Side-chain chemistry at a nanobody interface with YbeY

The site on the Synechococcus endoribonuclease YbeY mixes hydrophobic and aromatic side chains with acidic and basic ones. A binder must cover the nonpolar surface while leaving nearby polar groups either solvated or paired. The binder here is a 116-residue nanobody, and both chains are numbered sequentially, without an antibody numbering scheme.

Target: MDGFLDLYLQFNIPSPIEEATWRHWFEIWLKELGVQEPCELSLCLTSDEHIRQLNREFRHLDEPTDVLAFAAQEMLAPFGIQDITGVRLLGDIVISVPTARAQAKAQGHRLSQELAWLASHGLLHLLGWDHPDELSLQRMLQQQRQLLAAIQLDGEVAHGQQP

Starting design: EVQLVESGGGLVQAGGSLRLFCAASGFVNLNPARAWLRQAPGKRREWVALITSRGRTLYADSVKDRFTISRDNAKNTVSLQMNSLKPEDTAIYFCARPQGINKVLWGQGTQVTVSS

Backbone model:
Amino acid sequence: MDGFLDLYLQFNIPSPIEEATWRHWFEIWLKELGVQEPCELSLCLTSDEHIRQLNREFRHLDEPTDVLAFAAQEMLAPFGIQDITGVRLLGDIVISVPTARAQAKAQGHRLSQELAWLASHGLLHLLGWDHPDELSLQRMLQQQRQLLAAIQLDGEVAHGQQP
Amino acid sequence: EVQLVESGGGLVQAGGSLRLFCAASGFVNLNPARAWLRQAPGKRREWVALITSRGRTLYADSVKDRFTISRDNAKNTVSLQMNSLKPEDTAIYFCARPQGINKVLWGQGTQVTVSS
């Protein structure tokens, strides 16, 4: 892929998934979602304490959370930056590995499957998806199931997300 | 509560230089993208410069090679060095960054005036 995805990976906690696999997953997901222009995004795997600080500072909740997304498109799209630069700047996804591990254990699936689920959730947020009500949440969850199916991880993760 | 505070604006003669600063309050060990934008009198707000989370810098064609954006992560500060200033650079300069889903955090802006 000639400059299609510029993926920045920050592993404050070691990733059970190799960098090449992360790039492959995001490339598949972007293609599945109809994104054909060059993109940049970052993924940070981090501790409960770090994501708690972010959650406190940005959402005013002093507790860990599983995933946060900092979507750059809202800042940039009104000004045509993609047209000027030729690069779609998506933003940042932050995942707590300890919270993901606890959720994977509680739901009986592998950490790698939970991390893929959370990363796909973050990606949809970077692309402008939101879930303010039950209907939009179900649409988003269904899209996430399709994204996990596209990387052949659809079976076990779906158990924790079913209504 | 994270806030963005711009500083460093002022009056300068054409050909001169200014350095703007954008400080974010609070400690956040994450480097989201940060942008500078400007709004000249009677014009729409336009993008000027961007530094991404990995430190890639991007510039509008009108300021390329004259302006330099940089980041000091230890101080949670982004700066914009503006050289070879022209009267058309006169504007209110705003700092912005993403703040979650569908939300952008804006500073209050700092005035830059370039006299001919």

All structures and binding effects described here are computed, and none is measured in the laboratory. Every mutation is in the binder, and each mutant is built from and compared with the best design so far.

The first mutant, V28D, replaces a CDR1 valine that has no persistent contact with the target. Against the starting design, the predicted result is a tie. Asp28 also finds no partner, so its charge probably stays in solvent. The starting design is retained.

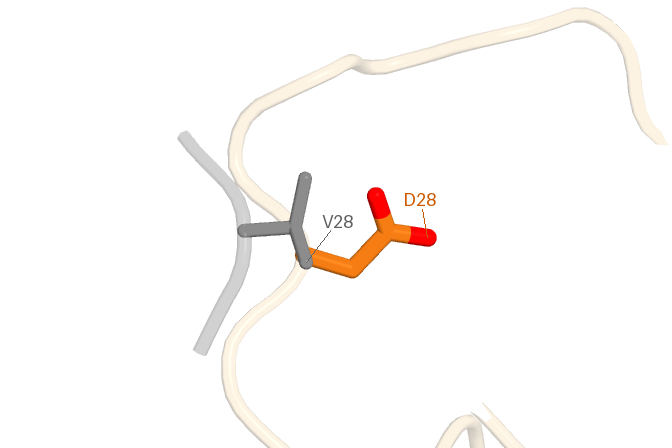
V28D, with the old side chain in gray and the new one in orange; target residues, blue in the close-ups, are too distant to appear here. The close-ups each come from a single predicted structure, whose polar contacts are dashed; the text goes by what most predictions agree on, which may be fewer bonds.

L50S replaces a CDR2 leucine that rests against target Leu76 and Leu89. The mutation is a predicted loss for binding. Ser50 makes no lasting contact and the pose shifts, separating binder Leu30 from target Phe70 and Val94 and breaking the hydrogen bond from binder Ser53 to target Asp92. A small polar residue probably leaves the hydrophobic patch uncovered. Leu50 stays.

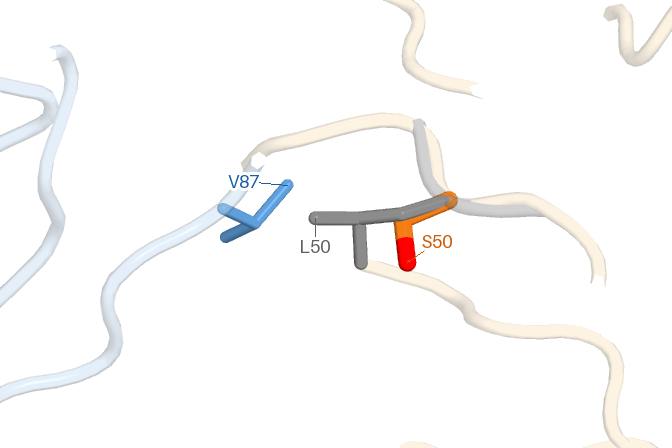
L50S, with the old binder overlaid on the new pose and target Val87 shown.

L30I and G100P come together. Leu30 in CDR1 contacts target Leu54, Phe70 and Val94, while Gly100 in CDR3 only grazes target Ala69, Phe70 and Ala71. Modelled binding is stronger than that of the starting design. Ile30 keeps the leucine's partners and adds target Cys44, and Pro100 lies against target Phe58, Arg59, Leu68 and Phe70. Added nonpolar contact and a stiffer loop are plausible causes, although neither mutation is isolated. Both are carried forward.

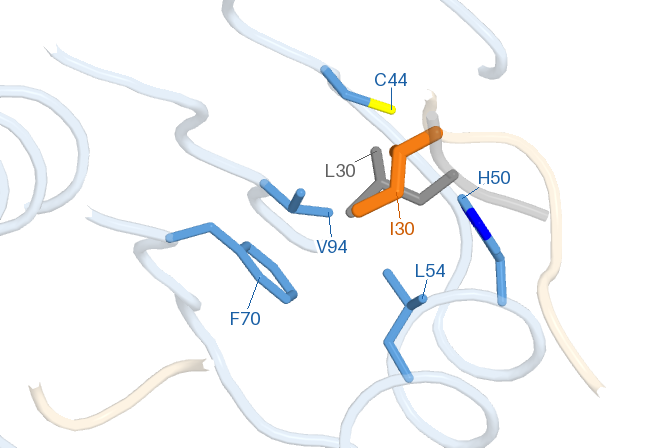
L30I among target Cys44, His50, Leu54, Phe70 and Val94.

N29Y and P98E replace Asn29, which hydrogen-bonds to target Gln10 and Asn12, and Pro98, which sits against target Phe70, Ala71, Ala72 and Met75. With these applied, predicted binding is greatly reduced. No reliable pose emerges, so new contacts cannot be assigned. A carboxylate on a nonpolar surface could be costly, as could losing the asparagine's hydrogen bonds. The pair is discarded.

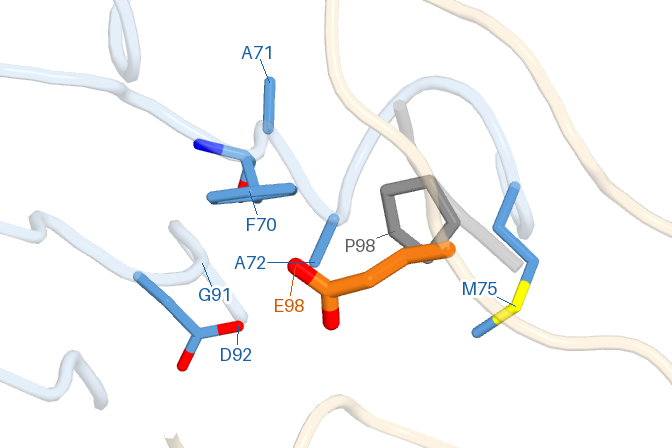
P98E near target Phe70, Ala71, Ala72 and Met75.

T52S removes a methyl group from a CDR2 threonine that hydrogen-bonds to target Glu40 and also contacts target Ile84 and Leu89. Carrying it, the binder is predicted to improve in binding. Ser52 keeps the hydrogen bond and the Leu89 contact. The hydroxyl may be what matters, with the methyl a slight hindrance, but the contacts do not explain the gain. Ser52 is carried forward.

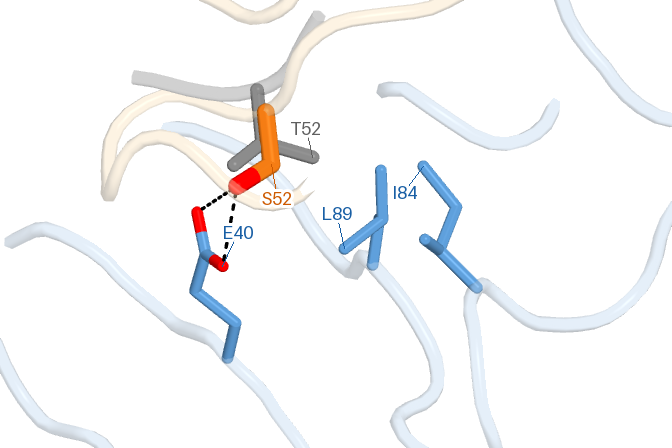
T52S with target Glu40, Ile84 and Leu89.

S53E and R54Y alter adjacent CDR2 residues whose backbones hydrogen-bond to target Glu40. Arg54 also forms a salt bridge with target Asp6 and contacts target Tyr8. The computed advantage goes to the best design so far. Tyr54 touches target Tyr8, Glu40 and Ser42, but the bridge and backbone bonds disappear, and Glu53 lies near target Asp92. A more negative loop probably suits this acidic surface poorly. Neither mutation is kept.

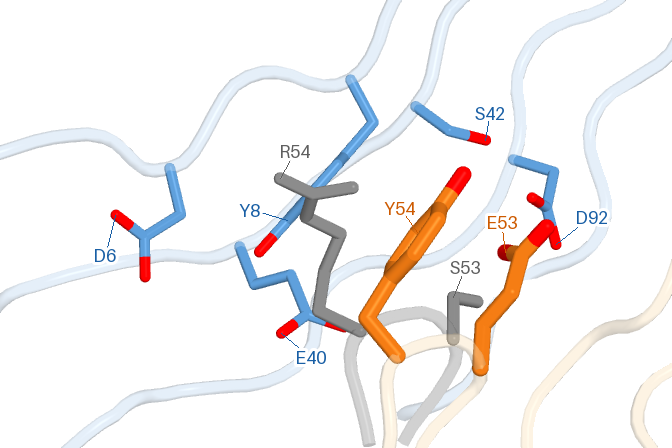
R54Y and S53E with target Asp6, Tyr8, Glu40, Ser42 and Asp92.

P32R and R97F replace Pro32 in CDR1, which brushes target Asp92, and Arg97 in CDR3, which lies against target Phe58. The pair is a large predicted loss. The complex cannot be modelled with confidence, leaving the cause open, although either mutation might disturb the shape of its loop. Both are rejected.

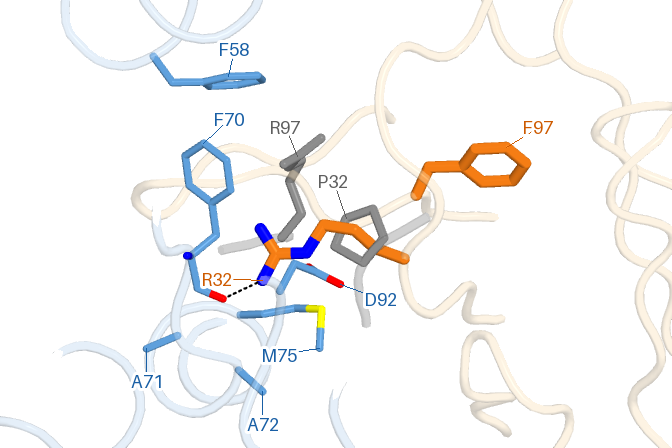
P32R and R97F with target Phe58, Phe70, Met75 and Asp92.

L50F and S52G replace Leu50, now against target Leu76, Ile81 and Ile84, and Ser52, the hydrogen-bond partner of target Glu40. Modelled binding is weaker than that of the best design so far. Phe50 reaches target Met75, Leu76, Ile84 and Leu89, but Gly52 has no hydroxyl for Glu40, and binder Arg54 loses its bridge to target Asp6. The polar losses may outweigh the new packing, or the ring may displace the loop. The pair is dropped.

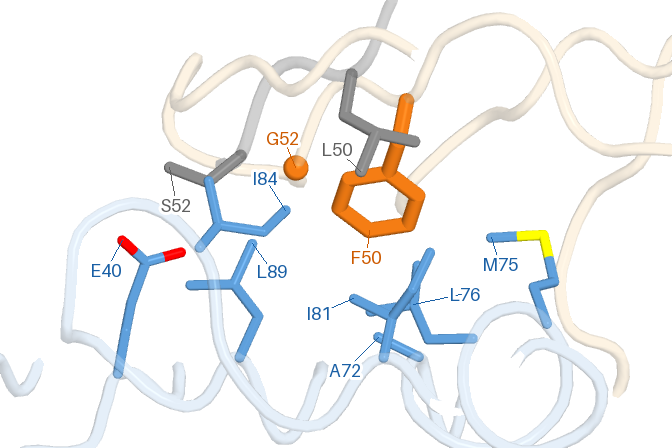
L50F and S52G with target Glu40, Met75, Leu76, Ile81, Ile84 and Leu89.

R34M and S52T change Arg34, which only skims target Met75, and Ser52, which engages target Glu40 and Leu89. With these applied, binding is expected to be reduced. Met34 remains peripheral, and Thr52 keeps the Glu40 hydrogen bond. The result agrees with the earlier preference for serine, although Met34 may contribute. Neither is adopted.

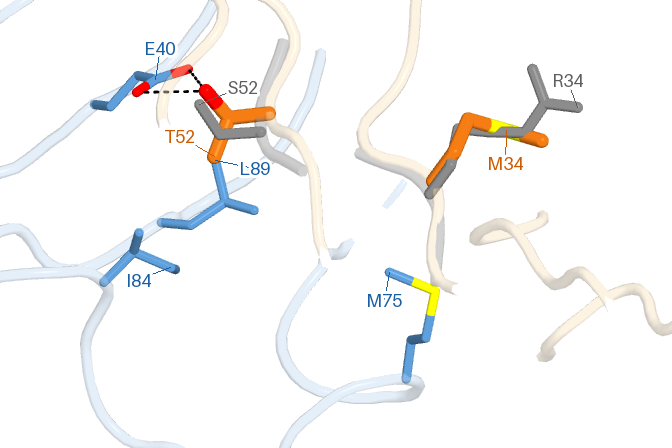
S52T and R34M with target Glu40, Met75, Ile84 and Leu89.

R56E reverses the charge of a CDR2 arginine that forms salt bridges with target Asp6 and Glu40 and touches target Ile84 and Val87. The mutant is severely impaired in predicted binding. It yields no dependable pose, most likely because attraction to the target's carboxylates becomes repulsion. Arg56 stays.

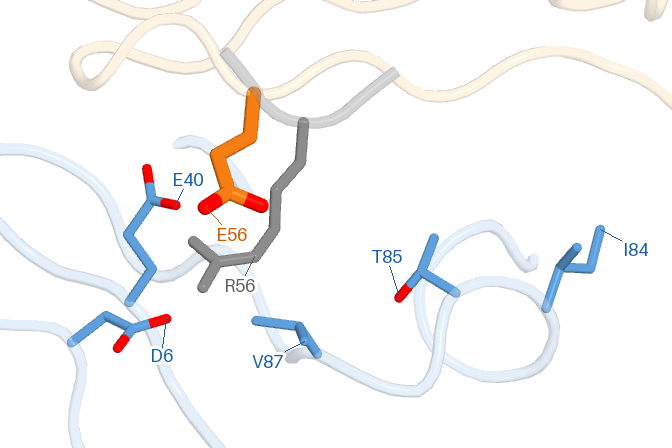
R56E with target Asp6, Glu40, Ile84, Thr85 and Val87.

V28I and I101E replace Val28, which now contacts target Leu54 and Phe58 and makes a backbone hydrogen bond to target His50, and Ile101 in CDR3, which lies against target Arg59. The computed advantage goes to the mutant. Ile28 retains the His50 and Phe58 contacts, Glu101 forms a salt bridge with Arg59, and binder Asn102 gains a hydrogen bond to the backbone of target Trp129. Charge pairing is a plausible reason, but the mutations are not separated. Both are carried forward.

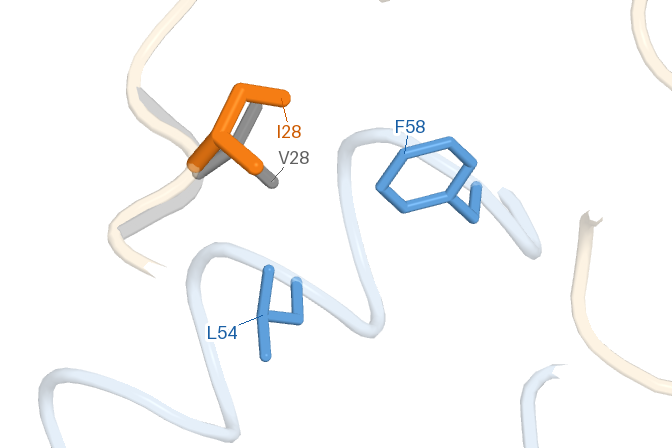
V28I beside target Leu54 and Phe58.

N31P replaces a CDR1 asparagine that makes only glancing contact with target Asp92. The mutation is predicted to be neutral for binding. Pro31 has no stable partner, and contacts gained by binder Trp47 and Leu50 may offset those lost at the binder's N-terminus. Asn31 is retained.

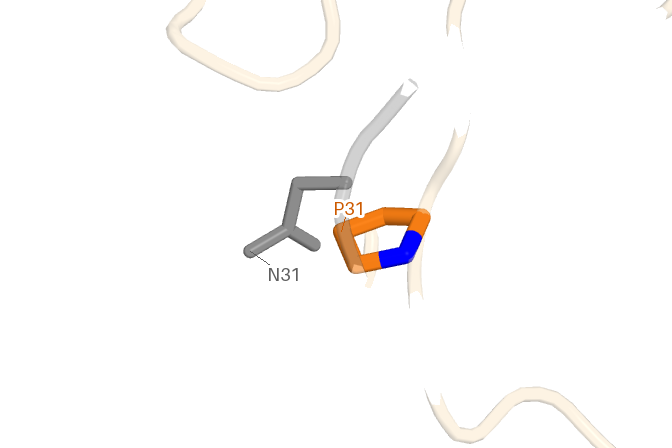
N31P, with no target residue near enough to be shown.

I30V and P98G shrink Ile30, which contacts target Cys44, Phe70 and Val94, and Pro98, which covers target Phe70, Ala71, Ala72 and Met75. Modelled binding is weaker than that of the best design so far. Val30 keeps Phe70 but trades Cys44 and Val94 for target Leu54 and Phe58, and Gly98 scarcely reaches the surface. Poorer filling and a looser CDR3 are likely contributors. The pair is discarded.

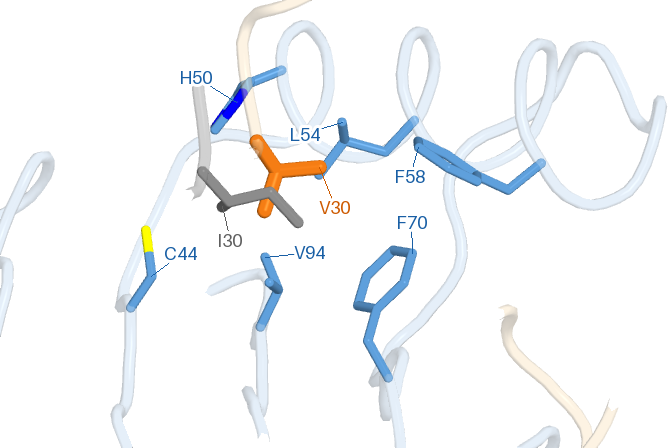
I30V among target Cys44, Leu54, Phe58, Phe70 and Val94.

P32R and E101Q replace Pro32, at the fringe of target Asp92, and Glu101, which is paired with target Arg59. With these applied, predicted binding is reduced. Arg32 forms no salt bridge with Asp92. Gln101 still touches Arg59, but that bridge is gone, as is the bond from binder Asn102 to target Trp129. The lost charge may matter, although Arg32 also appears in an earlier unfavorable mutant and could be responsible. Neither is kept.

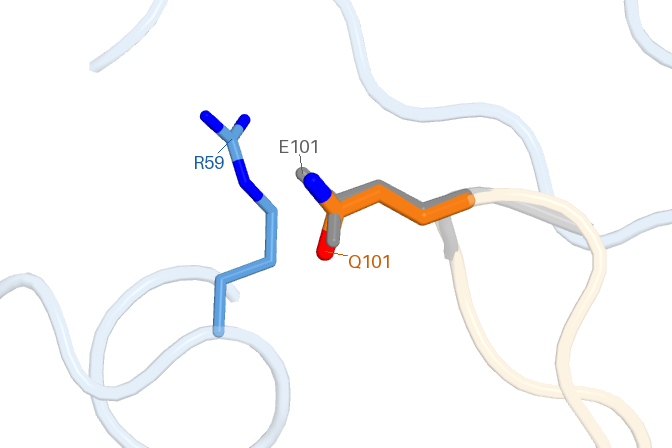
E101Q beside target Arg59.

G55D and Q99A change Gly55 in CDR2, which has no regular target contact, and Gln99 in CDR3, which touches target Phe58. Carrying both, the binder is essentially unchanged in predicted binding. Asp55 stays clear of the target and Ala99 still meets Phe58, suggesting that the glutamine amide is dispensable. The best design so far stands.

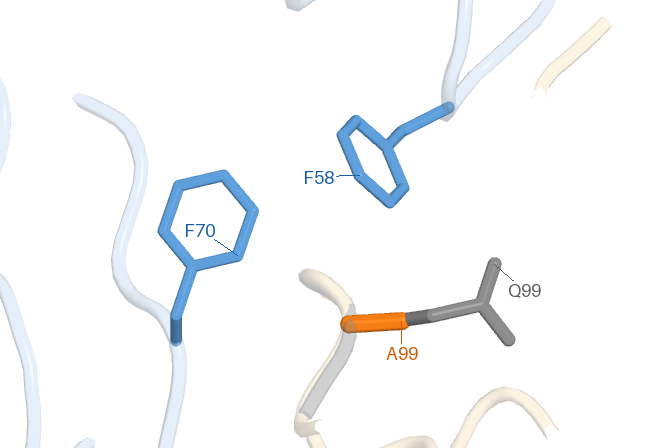
Q99A with target Phe58 and Phe70.

F27E and I28V replace Phe27 in CDR1, which rests on target His50 and Gln53, and Ile28, which engages target His50 and Phe58. Against the best design so far, the computed result is a tie. Glu27 makes only slight contact with target Glu57, while Val28 touches Glu57 and Phe58. This edge appears tolerant, which hints that Glu101 matters more than Ile28 in their joint gain. The pair is not adopted.

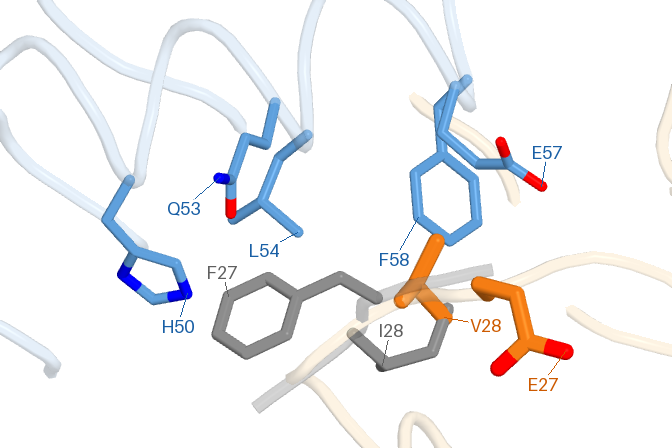
I28V and F27E with target His50, Gln53, Leu54, Glu57 and Phe58.

The best design overall carries V28I, L30I, T52S, G100P and I101E. It is predicted to bind far better than the starting design, and its interface is modelled with confidence.

Final design: EVQLVESGGGLVQAGGSLRLFCAASGFININPARAWLRQAPGKRREWVALISSRGRTLYADSVKDRFTISRDNAKNTVSLQMNSLKPEDTAIYFCARPQPENKVLWGQGTQVTVSS

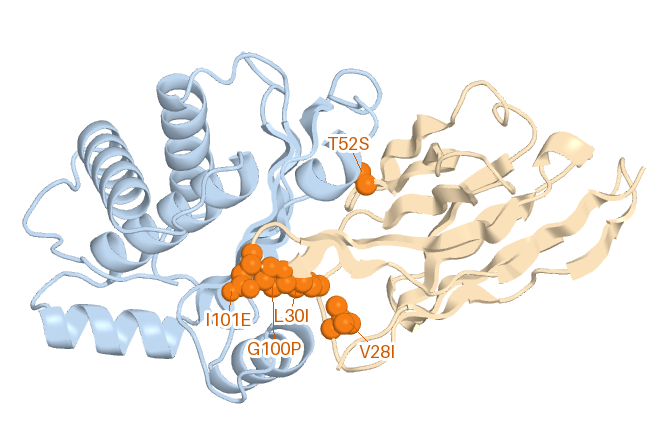
The final complex, with the target in pale blue, the binder in pale orange and side chains that differ from the start as orange spheres.

The predictions favor a binder that covers the nonpolar surface around target Phe70 with Ile30, Pro98 and Pro100, and the patch around target Leu76 with Leu50. Binder framework residues Leu37, Trp47 and Trp106 also cover target Phe79, although they remain untested. Opposite target Asp6 and Glu40, the predictions favor arginines at binder positions 54 and 56 and a small hydroxyl side chain at 52. At binder position 101, they favor a carboxylate facing target Arg59. The clearest single-mutation evidence supports Leu50, Ser52 and Arg56, while binder positions 27, 28, 31, 55 and 99 tolerate the changes tried. The predictions disfavor acidic residues at 53 or 56, a small polar residue at 50, arginine at 32, and glycine or glutamate at 98, although the evidence at 32, 53 and 98 comes only from paired mutations.